Mutating a nanobody against a Halomonas phage tail assembly protein

The target, a phage tail assembly protein from Halomonas (possibly a single domain of it): MAEILNLDDLNNVLKQFKFQGSVYDICEISLGDFIALTAEQKTMEAKSKAGGITEAELVESYRRNVMRMIPTITADVLDKMTMRQVKTLLDFINAAALEEQLDEDQAKK

The starting binder, a 119-residue nanobody: EVQLLESGGGLVQPGGSLRLSCAASGRSISFFRLAWFRQAPGKERELVSEISWSDITKYADSVKGRFTISRDNSKNTLYLQMNSLKPEDTAVYYCNAAFGLRPVPLEYWGQGTLVTVSS

The predicted pose of the binder on its target:
């Protein structure tokens, strides 16, 4: 009988935060989201070299990427944050990704 | 196109001060993480200081208390104030800007400005 690997045993929640009384999970992105993120960054790089990217397009790119890492947040909720709150959240999300890499190293013996 | 141009390097005596500037062109730096790196001859490039999206600053232990990172988004410029300079601070200093979230940030680098601390 073949061995069964249960991938659901892997915890994908990196960190949590509160906003307006609710708790949200910051999670590892899916393979599909990683592919989409990579393709979007290549498109953004090409637009930047052509001189056509606006600040609004940059902010929208961050908005999409934040929502990919926070599966339970809706656009309506995210759009209620101030820019100061968004920038603070970006710092927290980015730190969570680094901590996940360090935890993988510690799990190795 | 994003271009980073460092300036303000030069020859200074120990105990002196320099202020480095990194002028960005092509796009606003307000949504970038910004940093200064340096590379001394024969050594690996090392992080000197960084400033986050929310203006949280970090410093290498070797420069803490002597160097100050700051940015002025209205002038699209990153700064490094270097005080109490020592000969071990001699290096080429590079401006770094990172766009995007981990694990796939895009990074931009300047060409560097030389700082020499010598009596």
């Amino acid at each position: 009988m073949a061995e069964i690997l249960n991938l659901d045993d892997l915890n994908n929640v990196l960190k949590q935060f509160k906003f307006q009384g609710s708790v949200y999970d910051i999670c590892e992105i899916s393979l599909g989201d990683f592919i989409a993120l990579t393709a979007e960054q290549k498109t953004m790089e090409a637009k930047s070299k052509a001189g056509g990217i606006t600040e609004a397009e940059l902010v929208e790119s961050y908005r999409r990427n934040v929502m990919r890492m926070i599966p339970t947040i809706t656009a309506d909720v995210l759009d209620k944050m101030t820019m100061r709150q968004v920038k603070t959240l970006l710092d927290f999300i980015n730190a969570a990704a680094l901590e996940e890499q360090l935890d993988e190293d510690q799990a190795k013996k | 196109e994003v271009q980073l141009l460092e300036s303000g390097g030069g020859l200074v005596q120990p105990g002196g001060s320099l202020r480095l500037s990194c002028a960005a062109s092509g796009r606003s730096i307000s949504f970038f993480r910004l940093a200064w790196f340096r590379q001394a001859p024969g050594k690996e490039r090392e992080l000197v200081s960084e400033i986050s999206w929310s203006d949280i600053t970090k410093y290498a232990d070797s420069v803490k208390g002597r160097f100050t990172i700051s940015r002025d988004n209205s002038k699209n410029t990153l700064y490094l104030q270097m005080n109490s300079l020592k000969p071990e601070d001699t290096a080429v200093y590079y401006c770094n800007a990172a766009f995007g979230l981990r694990p796939v940030p895009l990074e931009y680098w300047g060409q560097g400005t030389l700082v020499t601390v010598s009596s």

The site was mostly helical. The binder's CDR1 lay by target Ile53, Leu58 and Tyr62, CDR2 by target Lys87 and Asp91, and CDR3 stretched from target Phe34 and Gln41 across to Asn94. Residues are numbered sequentially along each chain, without an antibody numbering scheme.

All structures and binding effects here were computed, and none was measured. Every mutation was made in the binder, and each design was compared with the parent, meaning the best design up to that point.

1. The first design was p.Ser28Asn/p.Ser54Tyr. Ser28 only grazed target Glu55, while Ser54 lay against target Lys87 and hydrogen-bonded to Asp91 through both backbone and side chain. The pair ranked worse than the parent and could not be placed reliably. Tyrosine may be too bulky for the serine's spot beside Asp91, though either mutation could have been responsible.

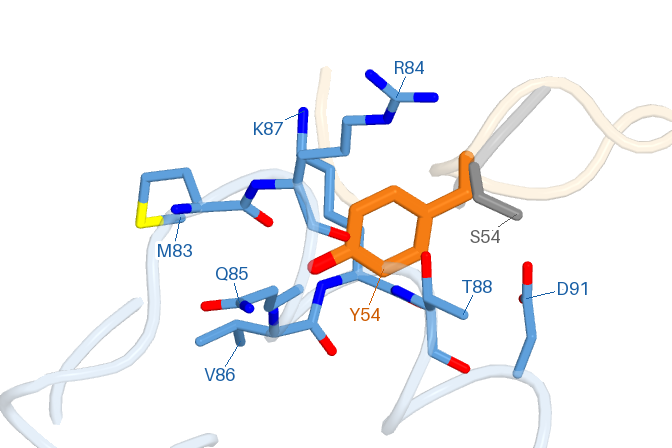
The p.Ser54Tyr variant laid onto the parent's pose near target Lys87 and Asp91, with the old side chain gray, the new one orange and target residues blue. The close-ups each come from a single predicted structure, whose polar contacts are dashed; the text counts only contacts that most of the models share.

2. In p.Arg102Asn, the CDR3 arginine being replaced touched target Asn94, Ala97 and Leu98, and its backbone hydrogen-bonded to Asn94. Predicted affinity was higher, and this became the parent. Asparagine kept the Asn94 contacts and gave up the others, while binder Phe31 and Phe99 gained contacts with target Lys87 and Ser61, respectively. A short, neutral residue perhaps suited this uncharged patch better than a long cation.

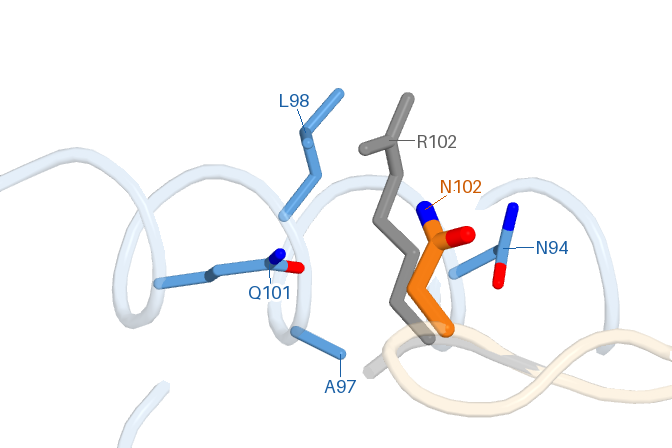
A close-up of p.Arg102Asn with target Asn94, Ala97 and Leu98.

3. Next came p.Leu101Ile, at a leucine resting against target Asn65, Ile93 and Asn94. It scored below the parent. Isoleucine touched target Tyr62, Asn65, Leu90 and Ile93, but neighboring binder Asn102 lost its backbone hydrogen bond to target Asn94. Branching closer to the main chain may have nudged the loop out of position.

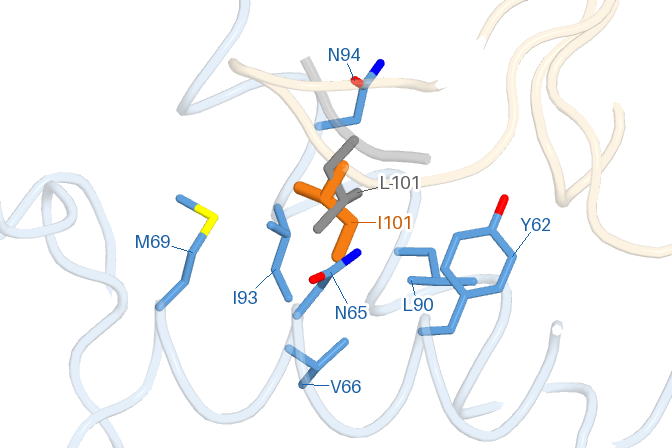
Position 101 in p.Leu101Ile, among target Tyr62, Asn65, Leu90, Ile93 and Asn94.

4. The mutation p.Arg27Gln changed a CDR1 residue that hydrogen-bonded to the backbone of target Ile53 and lay against Ile53 and Leu58. The predicted effect was positive, so glutamine was carried forward. It preserved all those contacts, and binder Ser30 gained a hydrogen bond to target Lys87. Glutamine could apparently do the same job without bringing a charge next to hydrophobic side chains.

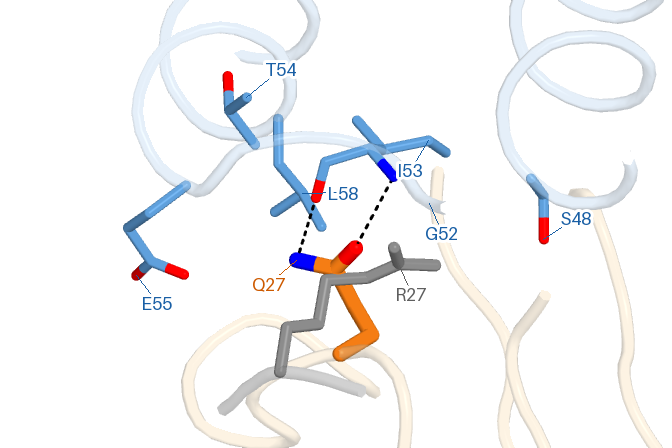
The p.Arg27Gln site beside target Ile53, Glu55 and Leu58.

5. With p.Gln27Asn/p.Pro105Ser, the glutamine touching target Ile53 and Leu58 was shortened, and a proline that just brushed target Gln41 was replaced. The design ranked about level, leaving the parent in place. Asn27 still bonded to the Ile53 backbone but no longer reached Leu58. Ser105 made a backbone hydrogen bond to target Gln41, while binder Ser30 lost one to target Lys87. Gains and losses may have canceled.

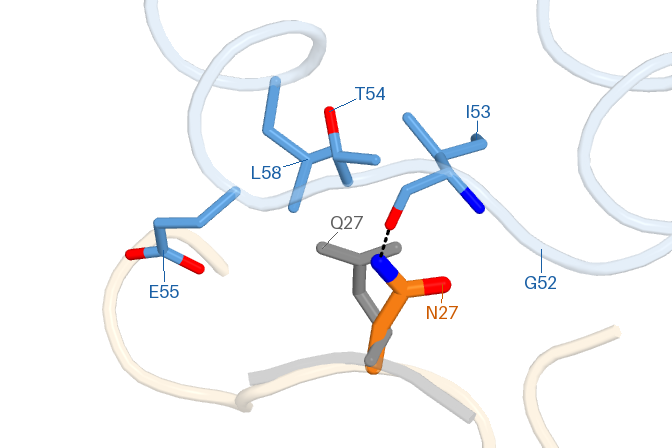
A view of p.Gln27Asn with target Ile53 and Leu58.

6. In p.Ser30Lys/p.Leu106Asn, the old serine hydrogen-bonded to target Lys87 and the old leucine touched target Glu45. This design scored above the parent and replaced it. Lys30 only skimmed target Glu55, but Asn106 lay against target Gln41 and hydrogen-bonded to its backbone, and binder Tyr108 gained a hydrogen bond to Glu45. Hydrophobic contacts also shifted around binder Gln27, Phe31 and Phe99. Asparagine plausibly fitted this polar edge better than leucine, but neither mutation was tested alone.

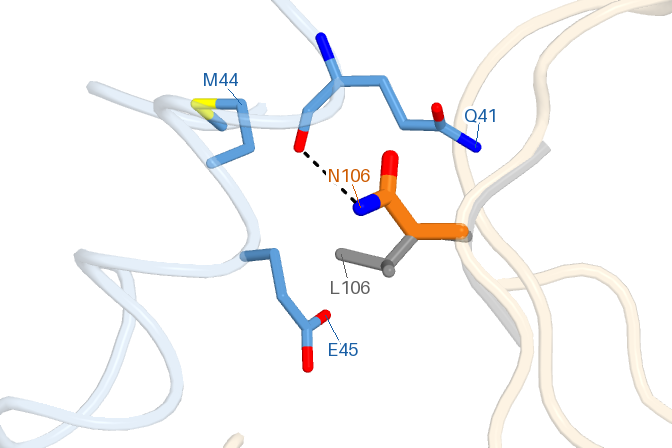
The p.Leu106Asn mutation next to target Gln41, Met44 and Glu45.

7. The mutation p.Gly100Ala added a methyl group to a CDR3 glycine whose backbone hydrogen-bonded to target Tyr62. Predicted affinity was far lower, and no dependable pose emerged. There may be no room for a side chain here, or the loop may need a backbone conformation that only glycine adopts easily.

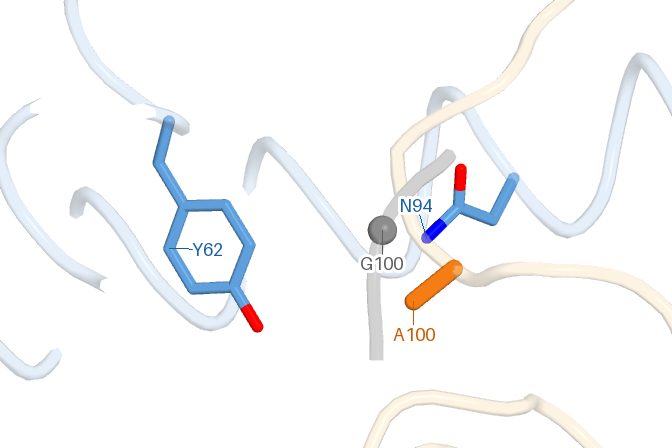
A close-up of p.Gly100Ala with target Tyr62 and Asn94.

8. With p.Val104Trp, a large aromatic replaced a valine touching target Phe34 and Leu37. The design ranked worse. Tryptophan also reached target Ile29, Thr38 and Gln41, hydrogen-bonding to Thr38. However, binder Pro103 lost its contact with Phe34, and binder Tyr108 lost its bond to target Glu45. The ring seems to have won its contacts at its neighbors' expense.

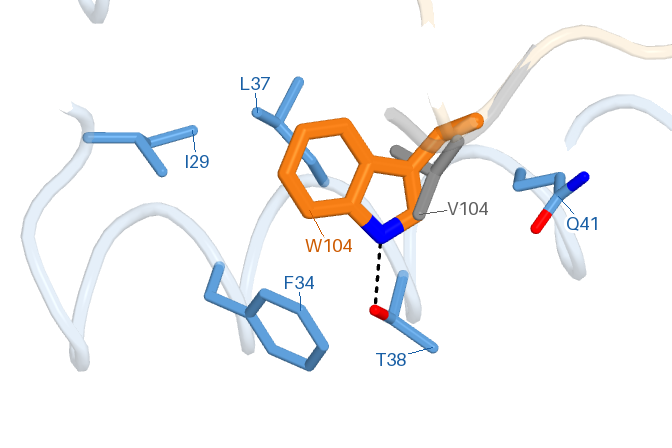
The p.Val104Trp site among target Ile29, Phe34, Leu37, Thr38 and Gln41.

9. The design p.Leu101Phe/p.Asn106Leu altered a leucine against target Asn65 and Ile93, and an asparagine bonded to the backbone of target Gln41. The predicted effect was negative. Phe101 spread onto target Tyr62, Leu90 and Asn94, while binder Asn102 lost its packing against Asn94. Leu106 touched target Met44 and Glu45, with no bond to Gln41. Crowding at 101, the missing bond at 106, or both could account for the drop.

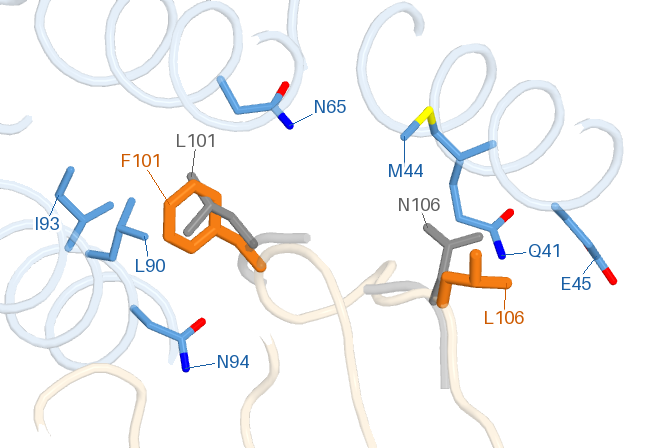
Both mutations of p.Leu101Phe/p.Asn106Leu, with target Gln41, Met44, Glu45, Asn65, Leu90 and Ile93.

10. In p.Leu101Asn, the same leucine by target Asn65 and Ile93 became a polar residue of similar shape. It scored far below the parent, and its placement was uncertain. An amide probably pays a high price for shedding water beside target Leu90 and Ile93. Together with the isoleucine result, this suggested that both hydrophobicity and shape mattered.

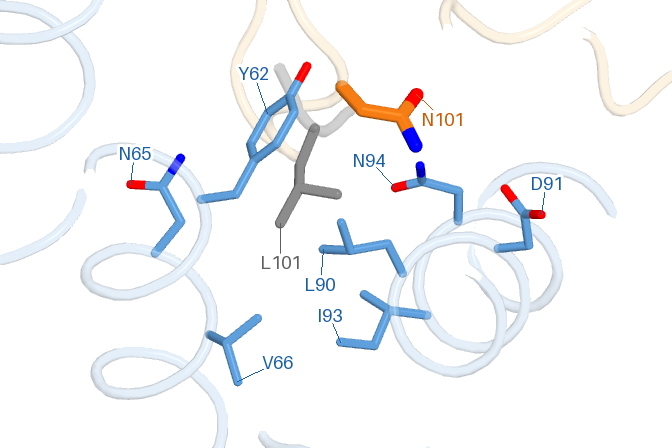
A view of p.Leu101Asn near target Asn65, Leu90 and Ile93.

11. The pair p.Phe31Met/p.Arg33Tyr changed CDR1. Phe31 touched target Glu55, Leu58, Val59, Met83 and Lys87, with a backbone hydrogen bond to Tyr62, whereas Arg33 hardly reached target Asn94. Predicted affinity was essentially unchanged, and the parent stayed. Met31 kept the backbone bond and lay against Leu58, Tyr62, Met83 and Lys87, while Tyr33 remained peripheral. A flexible hydrophobic chain could apparently stand in for the ring.

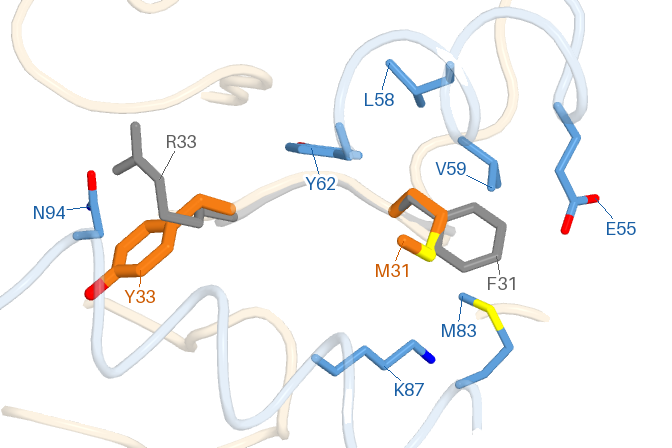
The p.Phe31Met/p.Arg33Tyr sites with target Leu58, Tyr62, Met83, Lys87 and Asn94.

12. The mutation p.Ser54His replaced the serine that touched target Lys87 and hydrogen-bonded to Asp91. It ranked worse than the parent. Histidine kept a side-chain bond to Asp91 but lost the backbone one, and the whole pose shifted. Binder Gln27 left target Ile53 for Glu45 and Lys49, and binder Glu1 lost its backbone bond to target Ser48. As was suspected for tyrosine, a ring probably did not fit here.

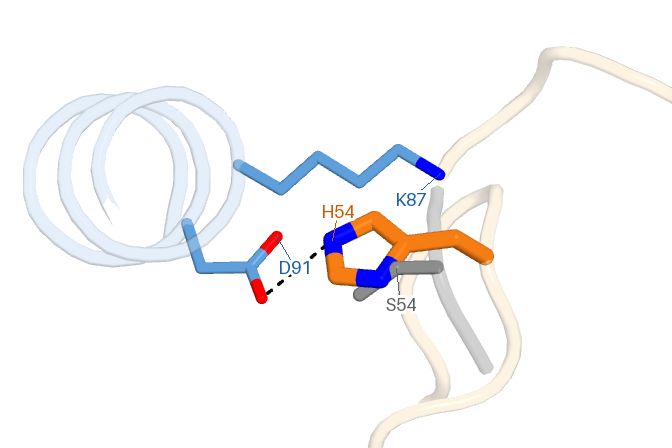
A close-up of p.Ser54His with target Lys87 and Asp91, the parent laid onto the new pose.

13. With p.Lys30Asp, the charge was reversed at a residue only lightly touching target Glu55. The predicted effect was neutral, and lysine was retained. Aspartate formed a salt bridge with target Lys87 but also sat close to the like-charged Glu55. Between oppositely charged target residues, attraction and repulsion may roughly balance for either sign.

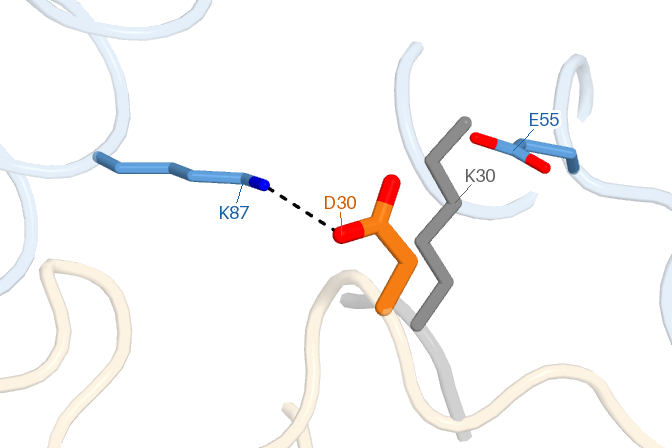
The p.Lys30Asp site with target Glu55 and Lys87.

14. Next, p.Phe31Arg replaced the ring lying against target Glu55, Leu58, Val59, Met83 and Lys87. The predicted effect was strongly negative, and the binder could not be positioned with confidence. Even with Glu55 nearby, a positive charge was probably ill suited to a largely hydrophobic patch bordered by Lys87.

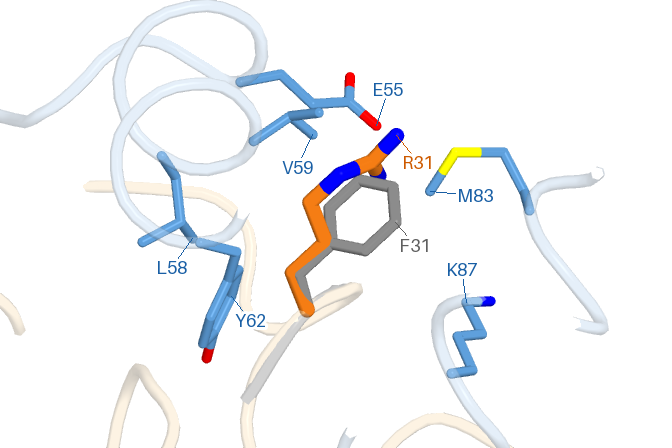
The p.Phe31Arg variant laid onto the parent's pose, with target Glu55, Leu58, Val59, Met83 and Lys87.

15. The mutation p.Phe31Leu took that same ring, which spanned the target from Glu55 to Lys87, down to a smaller aliphatic group. Predicted affinity was higher, making this the new parent. Leucine touched only target Glu55 and Leu58 and kept the backbone bond to Tyr62. The contacts alone did not explain the gain, although a compact hydrophobic residue may have settled in more easily.

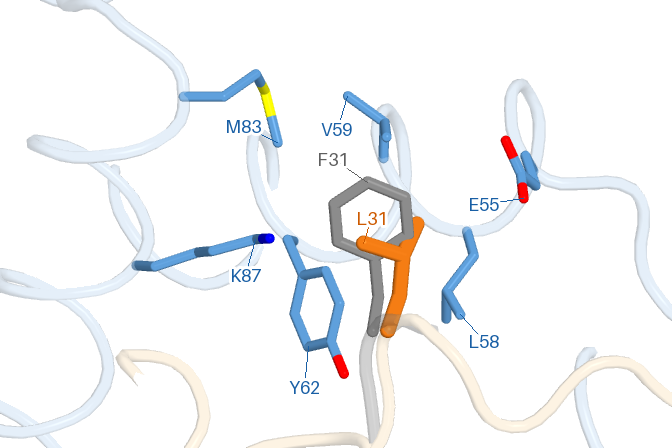
Position 31 in p.Phe31Leu, among target Glu55, Leu58, Val59 and Tyr62.

16. On the Leu31 parent, p.Val104Trp was tried again, with the valine now touching target Phe34, Leu37 and Gln41. It scored about the same as the parent and was not kept. Tryptophan covered target Ile29, Phe34, Leu37 and Thr38, and binder Pro103 again lost Phe34. This time binder Tyr108 did not lose its bond to target Glu45, which may explain the milder result.

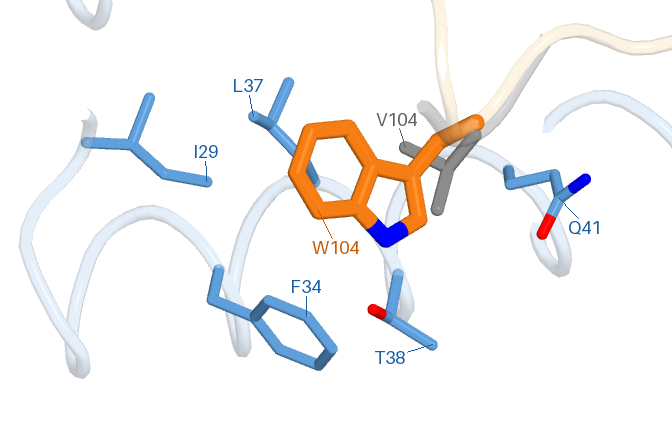
A view of p.Val104Trp with target Ile29, Phe34, Leu37 and Thr38.

17. In p.Trp53Thr/p.Asn102Leu, the old tryptophan touched target Tyr62, Lys87, Leu90, Asp91 and Asn94, hydrogen-bonding to Tyr62 and, through its backbone, to Asp91. The old asparagine bonded to target Asn94 by backbone and side chain. The design ranked far worse. Thr53 bonded to Asp91 and the Lys87 backbone but no longer reached Tyr62, Leu90 or Asn94. Leu102 touched target Ala97 and kept only the backbone bond to Asn94. Losing the ring's broad coverage was a likely cause, though the mutation at 102 may have contributed.

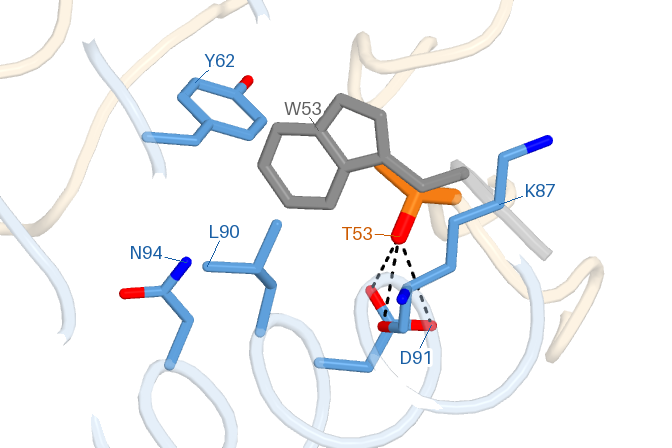
A close-up of p.Trp53Thr with target Tyr62, Lys87, Leu90, Asp91 and Asn94.

18. The mutation p.Trp53Phe put a smaller aromatic in place of the tryptophan that bridged target Tyr62 and Asp91. Predicted affinity held steady, and the parent was kept. Phenylalanine lost the hydrogen bond to Tyr62 but still lay against target Tyr62, Lys87 and Leu90, with its backbone bonded to Asp91. Aromatic packing therefore seemed more important than the indole's hydrogen bond.

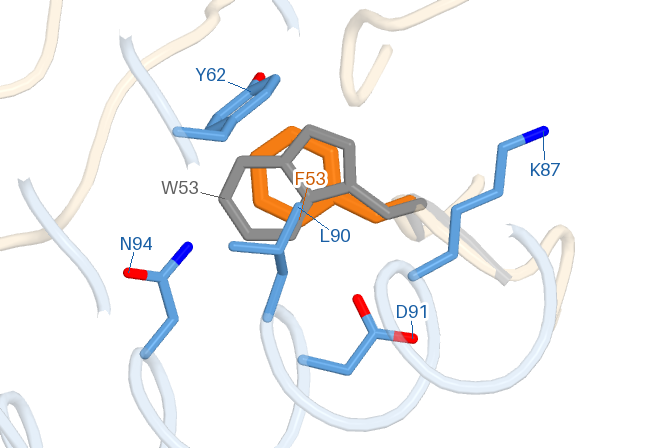
The p.Trp53Phe site beside target Tyr62, Lys87, Leu90 and Asp91.

The best design overall was number 15, carrying p.Arg27Gln/p.Ser30Lys/p.Phe31Leu/p.Arg102Asn/p.Leu106Asn. Its predicted affinity was far higher than that of the starting nanobody, and its interface was modelled with moderate confidence.

Its sequence: EVQLLESGGGLVQPGGSLRLSCAASGQSIKLFRLAWFRQAPGKERELVSEISWSDITKYADSVKGRFTISRDNSKNTLYLQMNSLKPEDTAVYYCNAAFGLNPVPNEYWGQGTLVTVSS

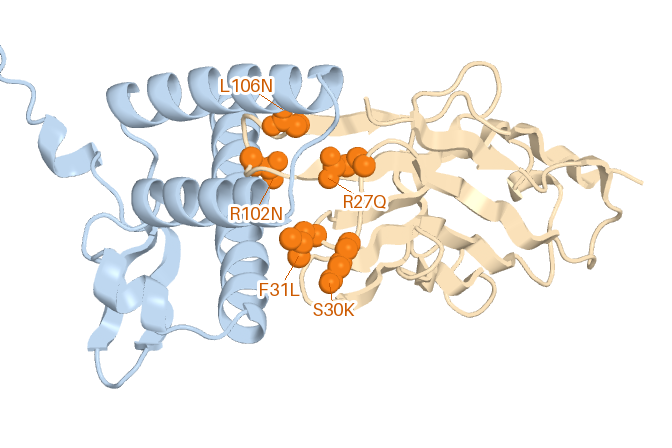
The final complex, with the target pale blue, the binder pale orange and the side chains that differ from the start shown as orange spheres.

Against this target, the predictions favored a hydrophobic center around target Leu58, Tyr62, Leu90 and Ile93. The binder supplied it with an aromatic at 53 (tryptophan or phenylalanine), a hydrophobic residue at 31 (leucine did best), leucine at 101, and Phe99, which was never varied. They also favored staying small at tight spots, with glycine at binder position 100 and serine at 54, where it bonded to target Asp91.

Around that center, the predictions favored neutral hydrogen-bonding residues: binder Gln27 at the target's Ile53 backbone, Asn102 at target Asn94 and, less certainly, Asn106 at target Gln41. Binder position 30 accepted either charge, and valine was enough at 104. The changes to avoid were a positive charge at 31, a polar or reshaped side chain at 101, even a methyl group at 100, a ring at 54 and probably a small residue at 53. Extra bulk often added contacts without raising predicted affinity, and tended to disturb the ones its neighbors already made.